# Variants of an antibody Fv against a bacterial YlxR domain-containing protein

The target was a bacterial YlxR domain-containing protein: MKVKKIPLRMCTGCMEMKPKKELIRVVRSQDGEVSMDLTGKKSGRGAYICKDIECLEKAFKTKRLSRNLDAVIDEEIYNRLREEIINE

The starting Fv, with its heavy chain (HC) and light chain (LC) each numbered sequentially: VH: QVQLQESGAGLVKPSETLSLTCGVAGGSMSDALYSWIRQPPGKGLEWIGEIDDDGGTFYNPSLKSRVTISVDTSKSQFSLKLSSVTAADTAVYYCARTEIEPFSYIPFAYWGQGTLVTVSS VL: DIQMTQSPSILSASVGDRVTITCRASQSINKNLAWYQQKPGKAPTLVIYDASTLQSGVPSRFSGTESGTEFTLTISSLQPDDFATYYCQQDLGVVLTFGQGTKLEIK

The predicted pose of the binder on its target:
């Protein structure tokens, strides 16, 4: 009997384990820039959120997104991430 | 105004589980994070972990294998269980509330009075 | 973990003095720094958050400033109610950490 390997990651907003493909990875690059990793190939410290504005907002207001990335996420960065979710 | 109060046994035997409850009065549990913080006698403060009103937790990695924090919003309470205690876990235990709003984060804005838990050999 | 180092460990001062307590972070934390006051047998209370924002109800003689990784709590004219132990705390990292404390004593 084969064991199915489903990669799970925790959404930083709702704090639930989800299939990785249902999540968006947010990355702090080595130069400190925070952006969405749309390809899964960006280098740096990463955190995951559901493809959902409510999860992004919760991860932001609880500071869990910034704490997982060890990075400052101000209103400008938040709004940029929000726009990326809407355009997807 | 929001008020926090710790309760639970003040004496725990080594290797057993420390169990505390924090009651939250004077407001909704929403728009907040709830933390447990401890202070060994004569020493500094150590953050144990936090929980939100949806049950999402974030734990201090140094304690994570032994810590469970739970919330019951219908009773306006959250709890701490710390397993396999030793004398090093003797401390005053505080519950605290962080206020969260979009673009505003007020860390540990409200504290309980604290409760001493002694781990006796 | 982000380590917070406070200095001095003990500060002796008189009513009316201007006092300064320092907290240094082991890495950049931007403005993610709070100050707490604790009196013997009591819970800590929030004084300053976001490095320089005064908590509601805290007297205006308290202020916070930052330069790089160094954070300063200042009491411009010390009052009897201000003798206490002060802790800084960072909230950038996964683990929330406190400084070791500064005990402010009457001279």
């Amino acid at each position: 009997m084969k064991v199915k390997k489903i990669p799970l990651r925790m959404c930083t907003g709702c704090m639930e384990m989800k299939p990785k493909k249902e999540l968006i990875r947010v990355v702090r690059s080595q130069d400190g820039e925070v952006s969405m990793d749309l390809t899964g190939k960006k280098s740096g410290r990463g955190a995951y959120i559901c493809k959902d504005i409510e999860c992004l907002e919760k991860a932001f207001k609880t500071k869990r997104l910034s704490r997982n990335l060890d990075a400052v996420i101000d209103e400008e960065i938040y709004n940029r991430l929000r726009e990326e979710i809407i355009n997807e | 105004q929001v008020q926090l109060q710790e309760s639970g046994a003040g004496l725990v035997k080594p290797s057993e589980t420390l169990s505390l409850t924090c009651g939250v009065a004077g407001g909704s549990m929403s728009d907040a994070l709830y933390s447990w913080i401890r202070q060994p006698p004569g020493k500094g403060l150590e953050w144990i972990g936090e929980i939100d009103d949806d049950g999402g937790t974030f734990y201090n990695p140094s304690l994570k294998s032994r810590v469970t924090i739970s919330v019951d919003t219908s009773k306006s309470q959250f709890s701490l269980k710390l397993s396999s205690v030793t004398a090093a876990d003797t401390a005053v235990y505080y519950c605290a509330r962080t206020e969260i709003e979009p673009f505003s984060y007020i860390p540990f804005a409200y504290w309980g009075q604290g409760t001493l838990v002694t781990v006796s050999s | 973990d982000i380590q917070m180092t406070q200095s001095p460990s003990i500060l002796s001062a008189s009513v009316g003095d201007r006092v300064t307590i320092t907290c240094r972070a082991s890495q950049s934390i931007n403005k993610n720094l709070a100050w707490y006051q604790q009196k013997p047998g009591k819970a800590p209370t929030l004084v300053i958050y976001d490095a320089s924002t005064l908590q509601s109800g805290v007297p205006s003689r308290f202020s916070g400033t930052e330069s790089g990784t160094e954070f300063t709590l200042t009491i411009s004219s010390l009052q009897p109610d201000d003798f206490a132990t002060y802790y800084c705390q960072q909230d950038l990292g996964v683990v929330l950490t406190f400084g070791q404390g500064t005990k402010l004593e009457i001279k």

All structures and effects on binding below are a prediction model's estimates, presumably reasonable but never measured.

Trial 1. Benchmarked against the starting design, which served as the first template, the HC E50W/LC L92E variant ranked far lower for predicted binding. HC Glu50 had formed salt bridges with target Arg64 and Arg67, while LC Leu92 had lightly brushed a patch including target Asp70, Ala71 and Val72. The variant could not be placed reliably on the target. Losing an acid beside two arginines and adding one near an aspartate could both have hurt, and this trial did not separate them.

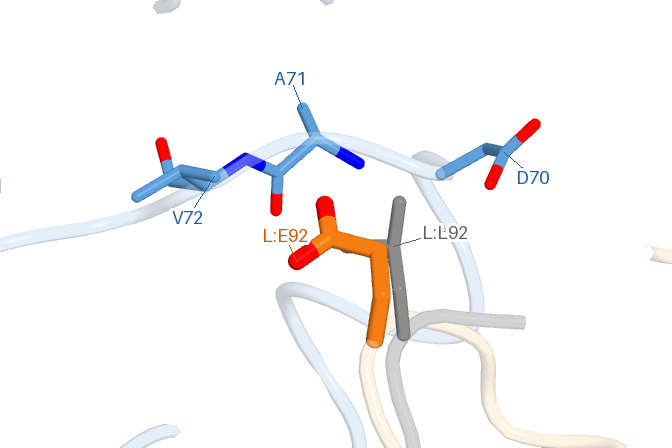
LC L92E overlaid on the template's pose, with the old side chain gray, the new one orange, and target Asp70, Ala71 and Val72 blue. Each close-up shows one of several predicted models, with close polar atoms joined by dashes; the text counts only contacts that most of the models share.

Trial 2. The predicted effect of HC G56S/LC V94R on binding was neutral. HC Ser56 kept the glycine's backbone hydrogen bond to target Arg64 and added packing against target Met15. LC Arg94 likewise kept a backbone bond to target Arg67 and added a hydrogen bond to target Asn68. HC Asp52 stopped packing against target Lys58, perhaps offsetting these gains, and the template stayed as it was.

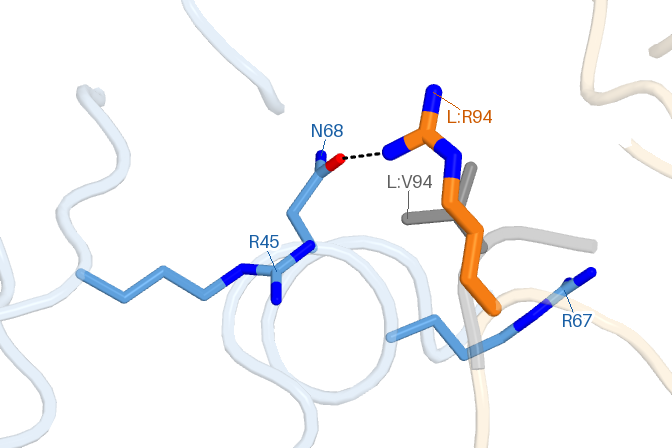
LC V94R with target Arg45, Arg67 and Asn68.

Trial 3. Modeling suggested that, with LC L92V, the binder retained its affinity. The shorter valine in CDR-L3 settled against target Val72, which leucine had only grazed, and HC Tyr105 gained a hydrogen bond to target Arg67. However, LC Gly93 and Val94 lost their backbone bonds to that arginine. It looked like an even trade, and the change was not kept.

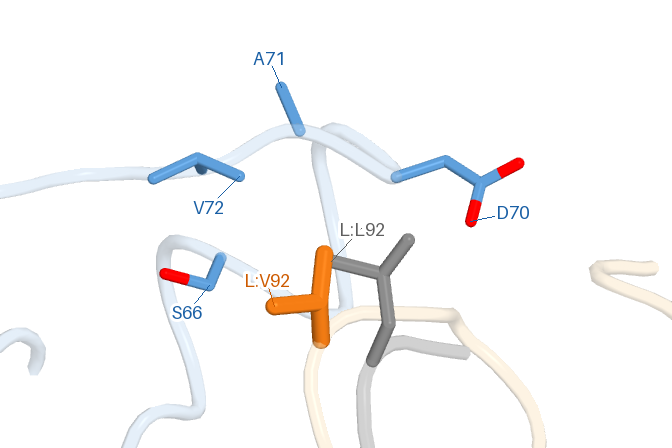
LC L92V with target Ser66, Asp70, Ala71 and Val72.

Trial 4. Compared with the template, HC L33E/D53Y produced far looser predicted binding. HC Leu33 had rested against target Thr62, and HC Asp53 had been just within reach of target Lys58. No dependable complex emerged for the variant, which was dropped. Burying a carboxylate in place of leucine may have been costly, as may replacing an acid near lysine with a bulky ring, but neither change was tested alone.

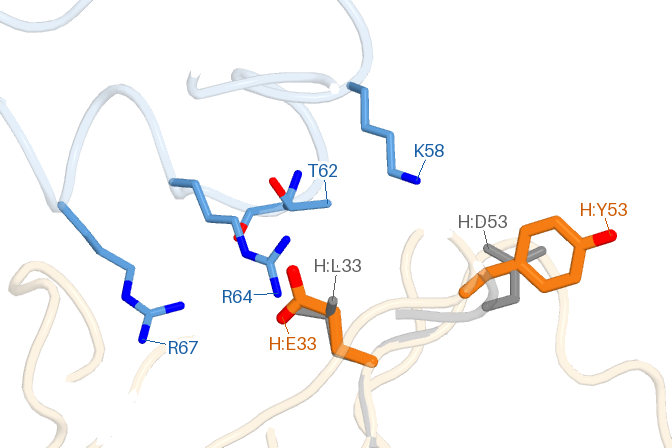
HC L33E/D53Y overlaid on the template's pose, with target Lys58, Thr62, Arg64 and Arg67.

Trial 5. For LC V94Q, the model indicated essentially unaltered binding. Valine had made a backbone hydrogen bond with target Arg67; glutamine bonded to that residue's backbone and also packed against it. HC Tyr105 gained a bond to the same arginine while LC Gly93 lost one, and HC Glu50 lost its salt bridge to target Arg64. The exchanges apparently balanced, and the template stood.

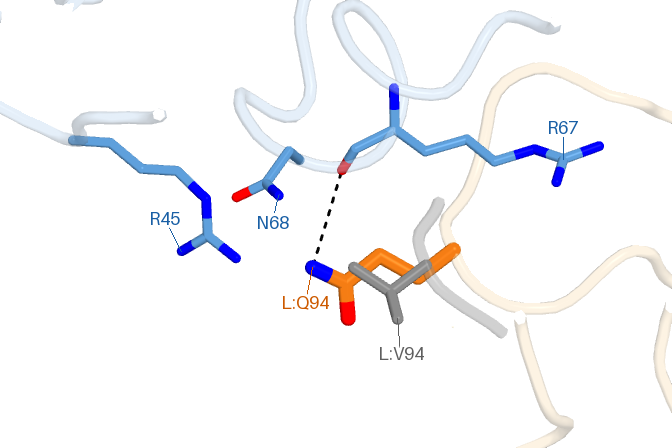
LC V94Q with target Arg45, Arg67 and Asn68.

Trial 6. Set against the template, the LC N32S variant ranked about equally for predicted binding. The CDR-L1 asparagine had hydrogen-bonded to target Lys63, which the shorter serine hardly reached. That bond therefore seemed to contribute little, as is common where water can replace a polar partner. Asparagine was retained.

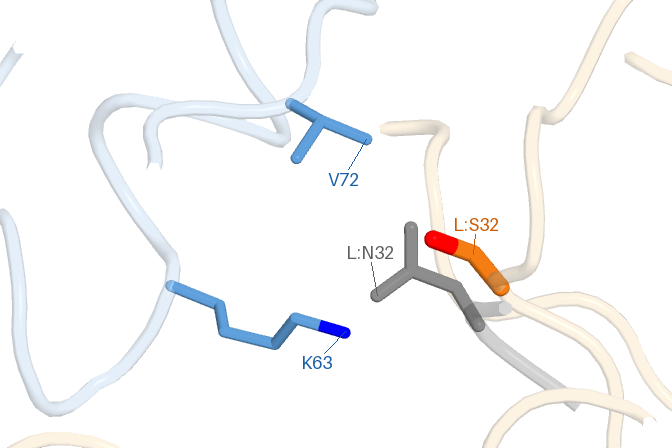
LC N32S with target Lys63 and Val72.

Trial 7. The computed effect of HC P102L on binding was favorable. Proline in CDR-H3 had only skimmed target Glu57 and Lys61, whereas leucine packed against Glu57, Phe60 and Tyr78 on the target's helices. It probably helped by covering more of the aromatic patch already used by HC Phe103. The gain came despite loss of the salt bridge from HC Glu50 to target Arg64, and this variant became the template.

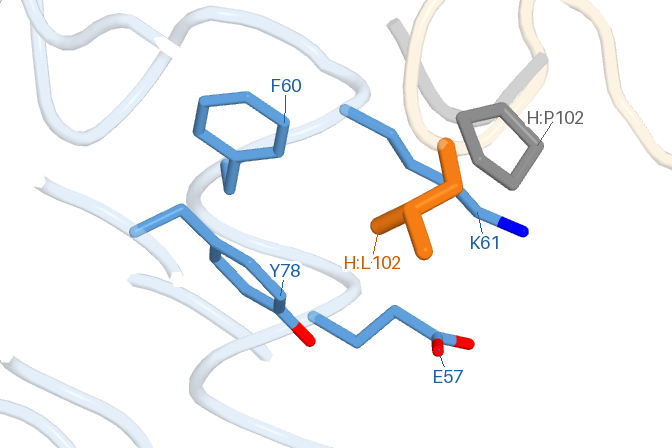
HC P102L with target Glu57, Phe60, Lys61 and Tyr78.

Trial 8. With HC T57K, modeling suggested that the binder kept about the same affinity. Threonine had made only glancing contact with target Met15, and lysine stayed similarly peripheral to target Met15 and Arg64. Its neighbor HC Phe58 lost its packing against target Arg67 at no evident cost. The change was not carried forward.

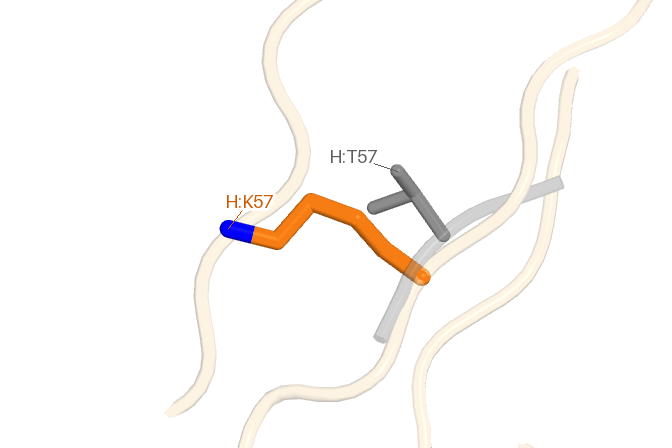
HC T57K, with no target residue near enough to be drawn.

Trial 9. Relative to the template, HC F58L produced tighter predicted binding. In the template, the CDR-H2 phenylalanine lay against target Arg67; leucine instead lay against target Met15 and Arg64. HC Glu50 regained its salt bridge to target Arg64, and LC Leu92 now packed against target Asp70 and Ala71. The smaller side chain may have let both chains seat more snugly. The change joined HC P102L in the template.

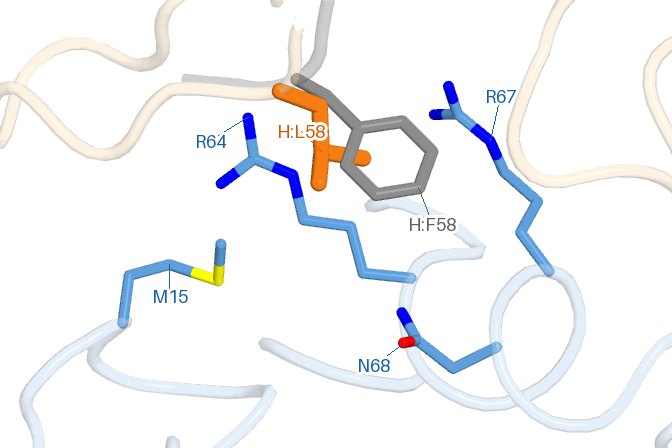
HC F58L with target Met15, Arg64, Arg67 and Asn68.

Trial 10. The prediction for HC I51E was impaired binding. Neither isoleucine nor glutamate made more than marginal contact with target Arg64, so the new acid earned no salt bridge. HC Leu58 lost its packing against that arginine, although HC Asp53 gained a bridge to target Lys58. This isoleucine usually points into the antibody's core, and a charge there may have unsettled CDR-H2. The change was discarded.

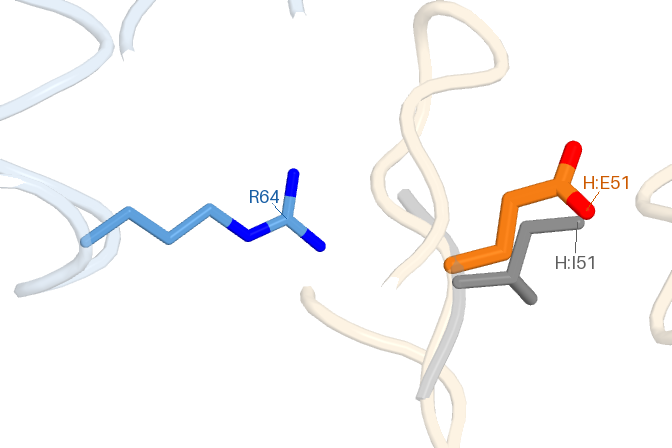
HC I51E with target Arg64.

Trial 11. Benchmarked against the template, the LC D91Y variant ranked about level for predicted binding. Aspartate had formed a salt bridge with target Lys63, and tyrosine packed against the same residue. Lysine offers a hydrocarbon stem as well as a charged tip, so one kind of contact plausibly substituted for the other. The template kept aspartate.

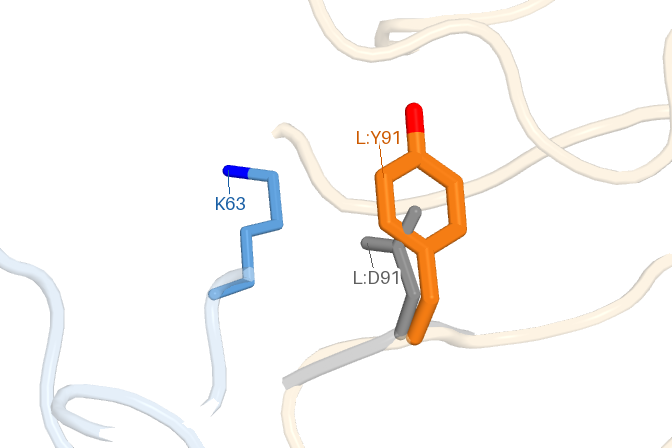
LC D91Y with target Lys63.

Trial 12. The predicted effect of HC Y105E on binding was severely detrimental. The CDR-H3 tyrosine had lain against target Thr62 and Lys63, and with glutamate the model found no convincing binding mode. An acid might seem a natural partner for this lysine-rich stretch, but the position apparently needed the broad packing surface of a ring. Tyrosine stayed.

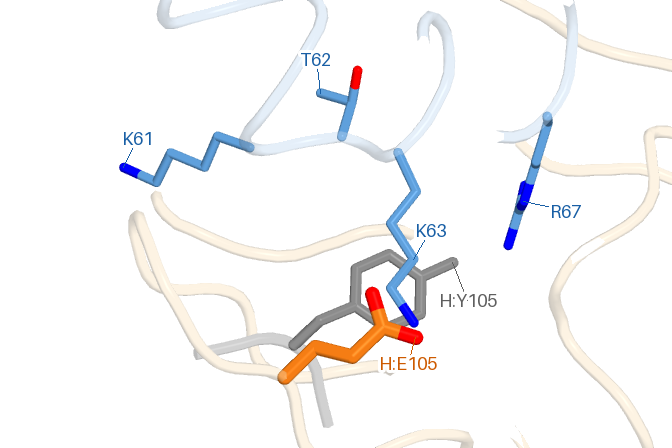
HC Y105E with target Lys61, Thr62, Lys63 and Arg67.

Trial 13. Modeling suggested that, upon HC E50W alone, the binder lost much of its affinity. Tryptophan packed against target Arg67 but could not replace glutamate's salt bridges to Arg64 and Arg67. HC Gly56 also lost its backbone bond to target Arg64, and HC Leu58 shifted from target Met15 and Arg64 to Arg67. A new bridge from HC Asp53 to target Lys58 did not compensate. Lost charge and added bulk probably both mattered, and this change, again rejected, may have sufficed to explain trial 1.

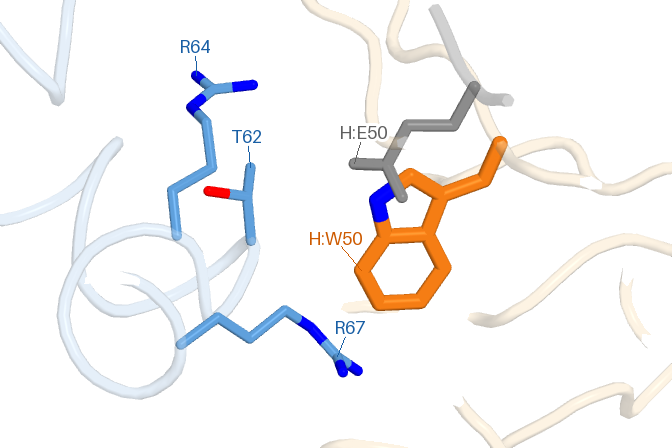
HC E50W with target Thr62, Arg64 and Arg67.

Trial 14. Compared with the template, LC G93D produced roughly equivalent predicted binding. Aspartate preserved the backbone hydrogen bond to target Arg67, an interaction that needs no particular side chain. It also brought a like charge close to target Asp70, which was seemingly tolerated. Glycine remained in the template.

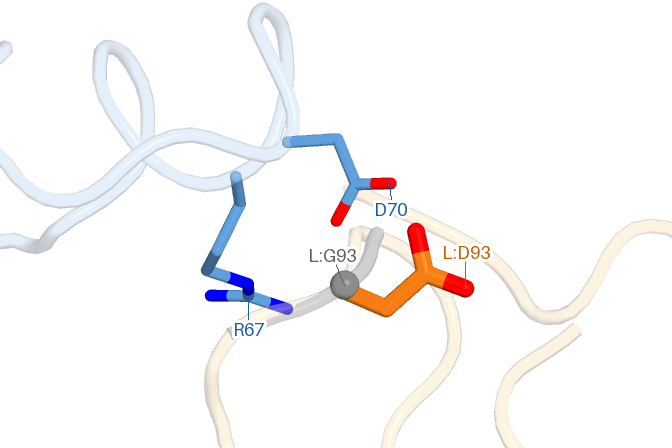
LC G93D with target Arg67 and Asp70.

Trial 15. For LC N30Y/V94L, the model indicated improved binding. LC Tyr30 packed against target Val72, as asparagine had. LC Leu94 kept valine's backbone bond and packing with target Arg67 but gave up packing against Asn68. HC Asp53 gained its bridge to target Lys58, though that had also appeared in poorer variants. The contacts did not clearly explain the gain; the larger side chains may have buried more surface, but neither could be credited alone. Both entered the template.

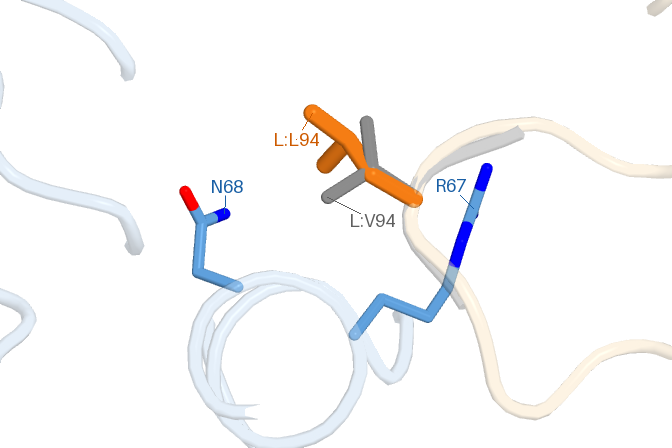
LC V94L with target Arg67 and Asn68.

Trial 16. Against this template, the HC Y105F variant ranked about the same for predicted binding. Phenylalanine lay against target Thr62 and Lys63 just as tyrosine had. Together with trial 12, this suggested that the ring mattered and the hydroxyl was dispensable. The template was left unchanged.

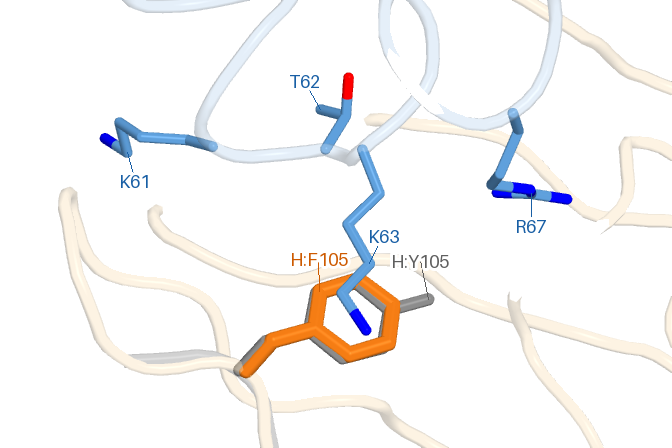
HC Y105F with target Lys61, Thr62, Lys63 and Arg67.

The best design was the template from trial 15, carrying HC F58L/P102L and LC N30Y/V94L. It ranked far above the start for predicted binding, and its interface was modeled with confidence.

Its sequence: VH: QVQLQESGAGLVKPSETLSLTCGVAGGSMSDALYSWIRQPPGKGLEWIGEIDDDGGTLYNPSLKSRVTISVDTSKSQFSLKLSSVTAADTAVYYCARTEIELFSYIPFAYWGQGTLVTVSS VL: DIQMTQSPSILSASVGDRVTITCRASQSIYKNLAWYQQKPGKAPTLVIYDASTLQSGVPSRFSGTESGTEFTLTISSLQPDDFATYYCQQDLGLVLTFGQGTKLEIK

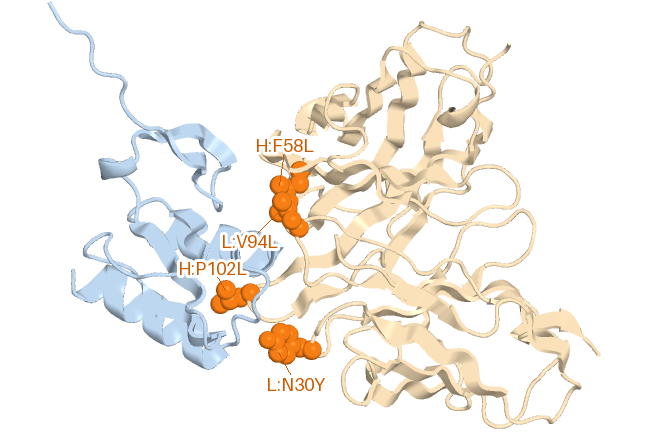
The whole final complex, with the target pale blue, the binder pale orange and the side chains that differ from the start as orange spheres.

Overall, the predictions favored an acidic CDR-H2 facing the target's basic helical residues. HC Glu50 paired with target Arg64 and Arg67, although the Arg64 bridge alone could be spared, and HC Asp52, Asp53 and Asp54 gathered around target Lys58. Around these charges, the predictions favored hydrophobic packing: leucine at HC 102 beside HC Phe103 on target Phe60 and Tyr78, leucine at HC 58 on target Met15 and Arg64, and an aromatic ring at HC 105 on target Thr62 and Lys63. In the light chain, they favored Tyr30 and Leu94 as a pair, against target Val72 and Arg67 respectively, while LC 32, 91 and 93 tolerated the substitutions tried.

The predictions argued against a bulky neutral residue at HC 50 and against acids at HC 51 or 105, and also against HC L33E/D53Y in combination. Even on so basic a surface, negative charge appeared useful only where it could reach a partner without displacing a side chain needed for packing.